Side-chain swaps in a nanobody against a Xenorhabdus plasmid stabilization protein

The target is a plasmid stabilization protein from Xenorhabdus, possibly just one domain of it.

Target sequence: MPDILIKYTETFRHSLREITSFLRAKELEPLPIIHKALDEFEHKVKFSPTCCQISPELAKLGVTSYRECNTHNGYRMIYSIDSYESSDVVIAHVILHQRQDIQALLFDRVITY

Starting nanobody: QVQLQESGGGLVQAGGSLRLSCAAAGRIPSSGTMGWFRQAPGKEREFVGTMFWLIGDTYYADSVKGRFIISRDNAKNTVYLQMNSLKPEDTAVYYCAANPLYPGEVLSSTYWGQGTQVTVSS

The two are predicted to dock like this:
């Protein structure tokens, strides 16, 4: 049984709602798309929390504590790992489409969240 | 993992309303759903509606859209089905379901409640 717990922040929930609103505006059903992305993310990080790369955009800013899962259907999930005794907790902070500017998104969340 | 308990079924006249409750004991994964299926006599179990637990978005079968409303109480880990403008064809056993993967799909990993009877008289 994996020892990996996954938690989703309010920032993640907000970013997810923005994506679902965008998909509905394009007349796409959000839930199958989002579930596919979340399912891939959860399987990857439960298999190995460190299997996804350190976020390249945040690394350019000197921040190496965040990793980025890129799903096959084009979503990027920014997460961190909180090591706790005999288990890890994966904390998912943001989901965004592959072409979204992560710096602008994180700055907006910090100021308005 | 998840134990589900429905309540609120009963007899109601056509045009009336009824509210079902489903309390969950145990953990529903954030990427999962809670929702409702129903089974009328002699028919297969059919999807009614579901809520994506992480953000609370809801999805409904066309036959109930606009008449049924799913809501939740996160503190009580409970989902509700408000059924309005009821019709005789809504008569069925209503099952609460929790699905850790995809909304509206019945998988081997789907958790079910015991069911509650809803009867709509003409």
């Amino acid at each position: 049984m994996p020892d990996i717990l996954i938690k989703y922040t309010e920032t993640f929930r907000h970013s997810l709602r923005e994506i679902t609103s965008f998909l509905r505006a394009k007349e796409l059903e959000p839930l199958p798309i989002i579930h596919k992305a979340l399912d891939e993310f959860e399987h990857k990080v439960k298999f190995s929390p460190t299997c996804c790369q350190i976020s390249p955009e945040l690394a350019k800013l000197g921040v190496t504590s965040y990793r980025e899962c890129n799903t096959h259907n084009g979503y990027r999930m920014i997460y961190s790992i909180d090591s706790y005794e005999s288990s890890d907790v994966v904390i998912a902070h943001v989901i965004l489409h592959q072409r979204q500017d992560i710096q602008a998104l994180l700055f907006d969340r910090v100021i308005t969240y | 993992q998840v134990q589900l308990q429905e309540s609120g079924g009963g007899l109601v006249q056509a045009g009336g309303s009824l509210r079902l409750s489903c309390a969950a004991a145990g953990r529903i994964p954030s990427s999962g759903t809670m929702g409702w299926f129903r089974q009328a006599p002699g028919k297969e179990r059919e999807f009614v509606g579901t809520m994506f637990w992480l953000i609370g978005d809801t999805y409904y079968a066309d036959s109930v859209k606009g008449r049924f409303i799913i809501s939740r109480d996160n503190a009580k880990n409970t989902v509700y089905l408000q059924m309005n403008s009821l019709k005789p064809e809504d008569t069925a056993v209503y099952y609460c379901a929790a699905n850790p993967l995809y909304p509206g799909e019945v998988l081997s990993s789907t958790y079910w409640g015991q069911g509650t009877q809803v009867t709509v008289s003409s």

The site is mostly helical. Target F12, L16, L31, I34 and L38, with nearby Y8, form a hydrophobic patch, bordered by R13, R17, R24, E29, H35 and E42. Numbering is sequential along each chain, not by an antibody scheme. Every structure and every effect on binding here is computed rather than measured. Each candidate is compared with the parent sequence, the best design so far.

The first candidate, R27V with I55Y, is computed to be strongly unfavorable. Binder R27 has no steady contact, whereas I55 in CDR2 lies against target R13, L16 and R17. Tyrosine may be too bulky there, but the candidate has no reliable pose to check.

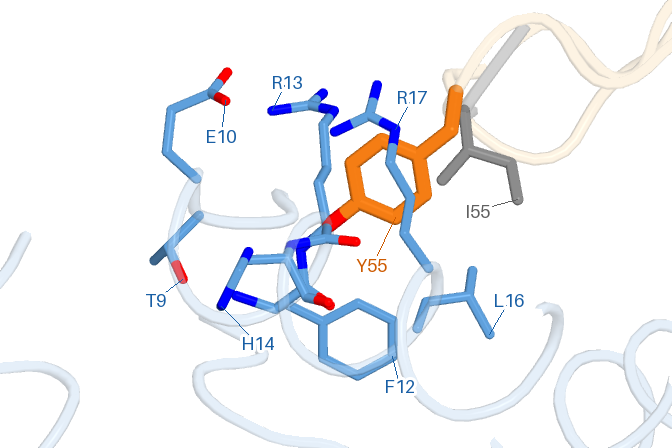
I55Y overlaid on the parent pose near target R13, L16 and R17, with the old side chain gray, the new one orange and target residues blue. Throughout, dashed lines are the polar contacts of just the one model drawn; a bond that most other predictions lack is treated as absent in the text.

Together, S31Y, T33Q and Y59F are computed to be unfavorable. In the parent, binder S31 hydrogen-bonds to target E42 and Y59 to R24, while T33 only grazes H35. Losing those hydroxyls from their places could matter, though the new pose is too uncertain to say.

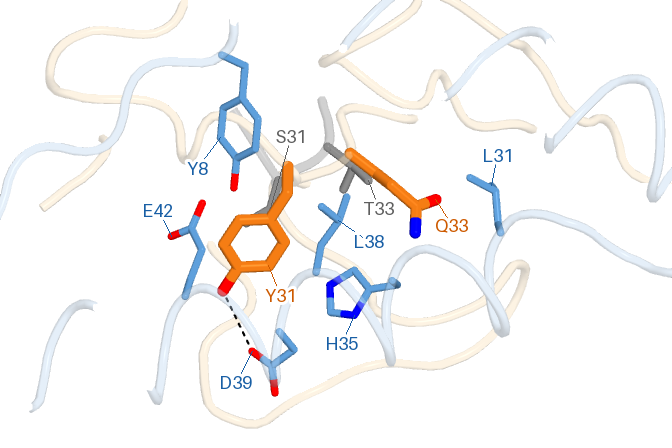
S31Y and T33Q near target H35, L38 and E42.

R27Y with L54D is computed to be highly unfavorable. Binder L54 nestles among target Y8, F12, R13 and L16, where a carboxylate would probably shed water with little in return. No dependable pose emerges.

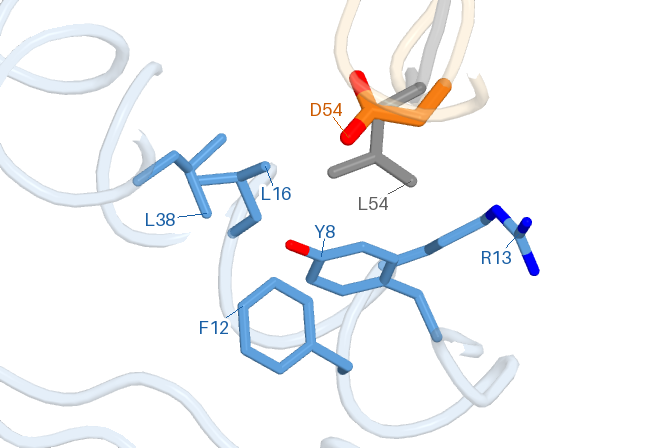
L54D overlaid on the parent pose among target Y8, F12, R13 and L16.

For F52W, D57N and Y59W, the computed effect is very unfavorable. Binder F52 already spans target L16, L31, I34, H35 and L38, so tryptophan may crowd the patch. Asparagine gives up the charge behind D57's salt bridge to target R24, and tryptophan lacks Y59's hydroxyl. The pose is unresolved.

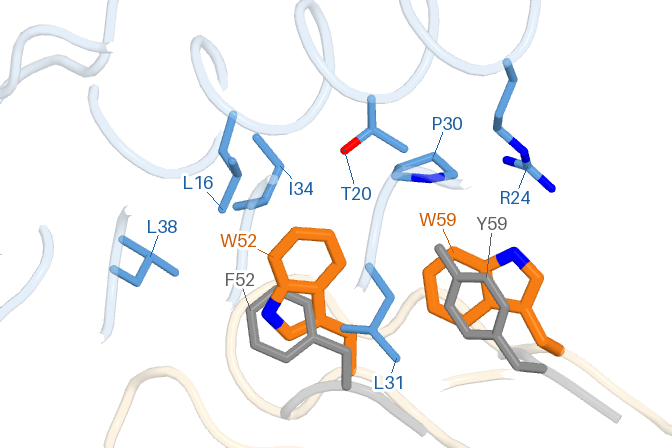
F52W and Y59W near target R24, L31 and I34.

G32V with F52Y is computed to be unfavorable. Valine adds bulk where binder G32 skims target H35, and tyrosine brings a hydroxyl to the hydrophobic patch. Either could interfere, and the model cannot place this candidate with confidence.

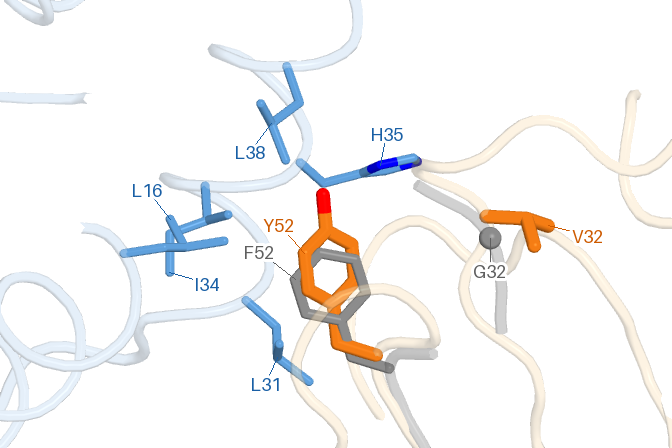
F52Y and G32V near target L31, I34, H35 and L38.

F52L with Y102F is computed to be favorable and becomes the parent sequence. Binder L52 keeps target L31, I34 and L38 but releases L16 and H35, while F102 in CDR3 extends from H35 to L31 and P32. The backbone of binder T58 gains a hydrogen bond to target R24 as Y59 loses its own, and I55 loses its backbone bond to R17. The pair may simply fit better around target L31.

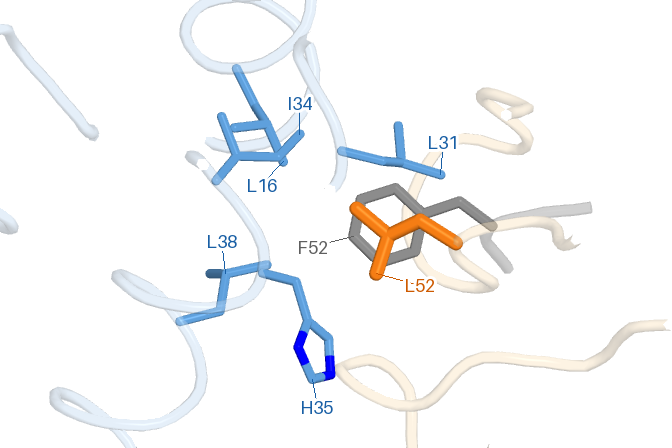
F52L beside target L31, I34 and L38.

The computed effect of W53L with L107P is favorable, and both carry forward. Neither position touches the target steadily before or after, and binder S31 loses some packing against target E42. The contacts do not explain the gain, which might come from loop shape.

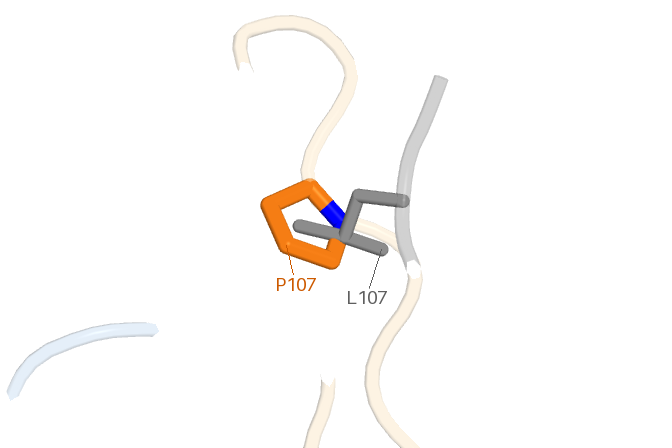
L107P, with the old binder overlaid on the new pose and no target residue close enough to draw.

I55A with Y59T is computed to be strongly unfavorable. Alanine reaches only target L16, giving up R13 and R17. Threonine makes glancing contact where binder Y59 rested on target E29, L31 and P32, and F102 also loses L31 and H35. The shorter side chains seem to leave too much surface uncovered.

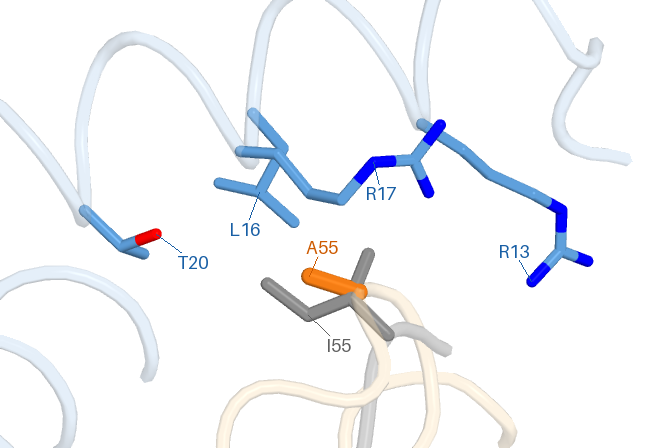
I55A near target R13, L16 and R17.

L54G with P100R is computed to be very unfavorable, and its pose is uncertain. Glycine removes the side chain that sits against target Y8, F12 and L16. Arginine puts a long, charged group where binder P100 brushes target H35, and may also loosen CDR3.

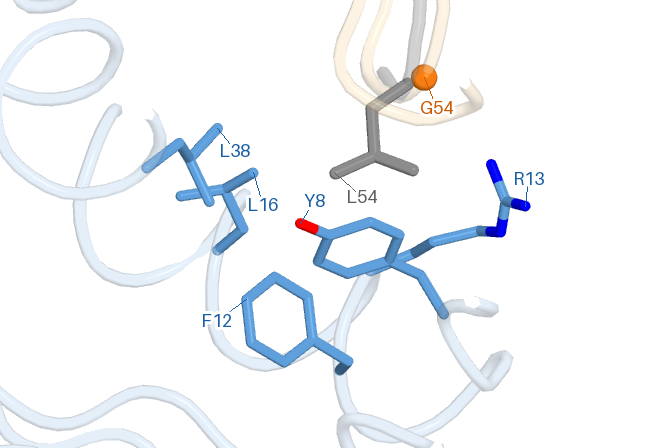
L54G overlaid on the parent pose beside target Y8, F12 and L16.

S30D, T33H and F102L are computed to be favorable as a set and join the parent sequence. Binder S30 only grazed target Y8, but D30 forms a salt bridge with R13. H33 makes fuller contact with target H35 than threonine did, while L102 keeps H35 and lets go of L31 and P32. The new CDR1 contacts plausibly account for the gain, though no swap is isolated.

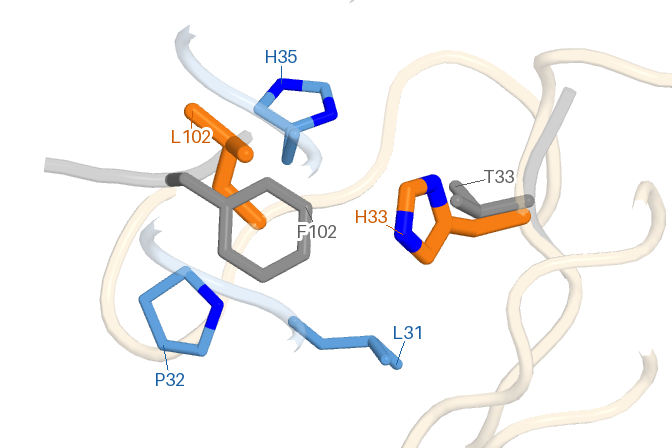
F102L and T33H near target L31, P32 and H35.

The combination of L52K, L54E and T58V is computed to be highly unfavorable, with no trustworthy pose. Charges replace the binder leucines facing target L31 and L38 and the Y8, F12, L16 cluster, a likely penalty. Binder T58 bonds to target R24 through its backbone, which valine could in principle preserve.

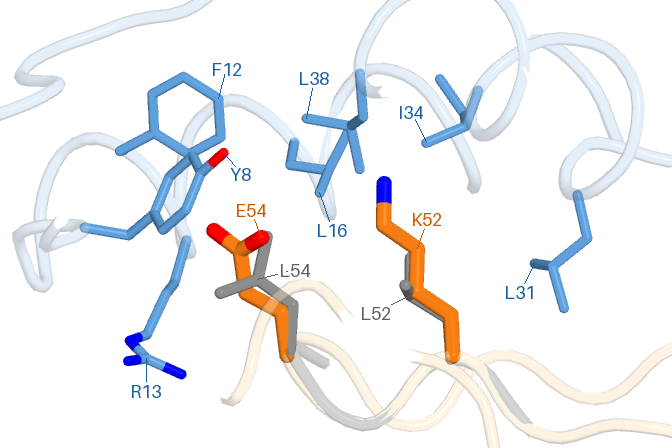
L54E and L52K overlaid on the parent pose near target F12, L16, L31 and L38.

S31F, L52Y and L54I together are computed to be strongly unfavorable. Phenylalanine cannot supply binder S31's side-chain hydrogen bond to target E42, tyrosine enlarges position 52, and isoleucine branches closer to the backbone than L54. Hydrophobicity alone seems insufficient, although the pose is too doubtful to assign blame.

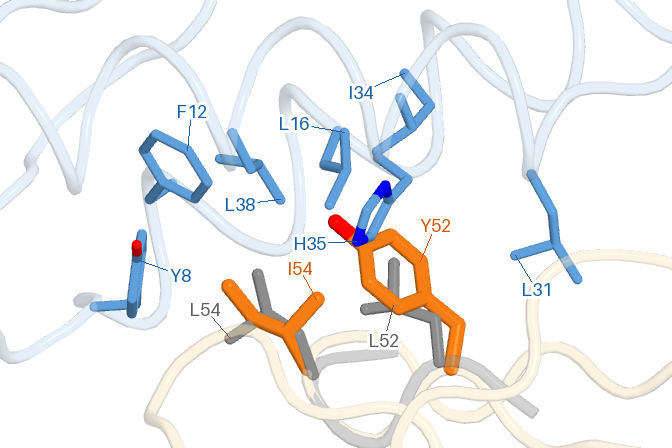
L54I and L52Y near target Y8, F12, L16 and L31.

With S31W, L54N and D57F, the computed effect is very unfavorable. The pose shifts: binder N54 leaves the hydrophobic cluster to hydrogen-bond with target E42, which W31 also touches, and F57 trades the R24 salt bridge for contact with L16, R17 and T20. Binder D30 loses target R13, H33 loses H35 and L52 loses L31. The new contacts apparently cannot compensate.

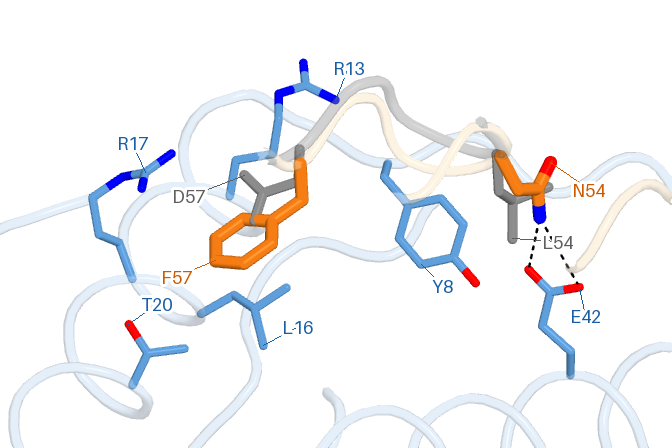
L54N and D57F near target L16, R17, T20 and E42, with the old binder overlaid on the new pose.

G56D, T58A and Y59M are computed to be favorable and are carried forward. Binder D56 has no steady contact, A58 keeps the backbone bond to target R24, and M59 covers E29, L31 and P32 as tyrosine did. Unchanged contacts leave the gain unexplained. Flexible methionine may settle better, or the added acid may suit the target's arginines from a distance.

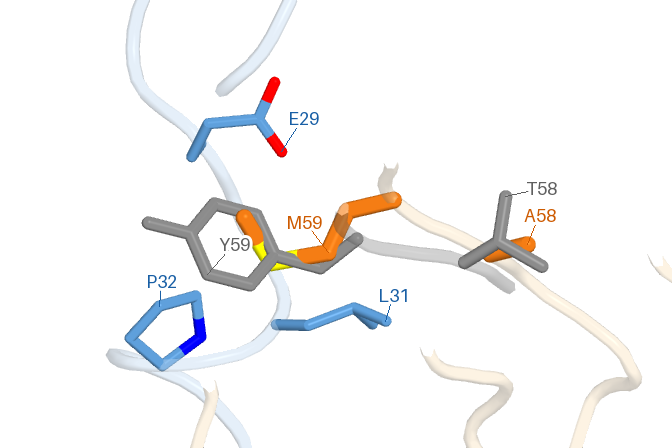
Y59M and T58A near target E29, L31 and P32.

L52I, I55T and L102I are computed to be unfavorable in combination. Binder I52 still meets target L31, but T55 loses R13 and I102 loses P32. Slightly reduced hydrophobic coverage is a reasonable explanation.

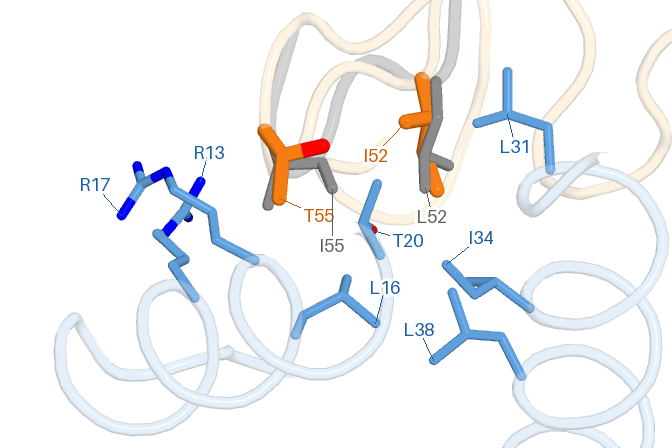
I55T and L52I near target R13, L16, R17 and L31.

A58T with L102Y is computed to be about neutral, so the parent sequence stays. The backbone bond from binder position 58 to target R24 persists, and Y102 touches P32 but not H35. Both positions appear tolerant, unless the effects cancel.

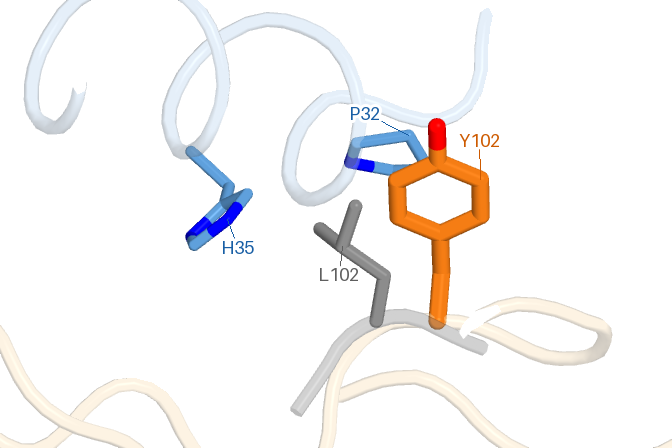
L102Y beside target P32 and H35.

The best design is the one that took on G56D, T58A and Y59M, and it also carries S30D, T33H, F52L, W53L, F102L and L107P. It is computed to be far more favorable than the start, with a confidently predicted interface.

Final sequence: QVQLQESGGGLVQAGGSLRLSCAAAGRIPDSGHMGWFRQAPGKEREFVGTMLLLIDDAMYADSVKGRFIISRDNAKNTVYLQMNSLKPEDTAVYYCAANPLLPGEVPSSTYWGQGTQVTVSS

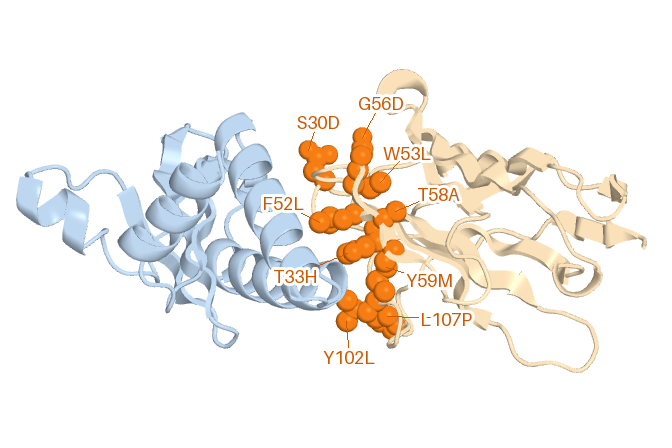
The final complex, with the target pale blue, the binder pale orange and side chains that differ from the start as orange spheres.

The predictions favor a hydrophobic CDR2 core: leucine at binder 54 against target Y8, F12, R13 and L16, isoleucine at 55 along R13, L16 and R17, and leucine at 52 with methionine at 59 around L31. At the rim they favor complementary charges, with binder D30 paired to target R13, D57 to R24 and framework K65 to E29. Small, polar binder S31 bonds to target E42, H33 and L102 flank H35, and position 58 contributes through its backbone.

They disfavor replacing L54 or I55, putting a charge, tyrosine or tryptophan at 52, placing an aromatic at 31, or removing the acid at 57. Because the swaps came in groups, these are patterns rather than isolated effects, and the most repeated one is that every candidate without L54 is computed to be strongly unfavorable.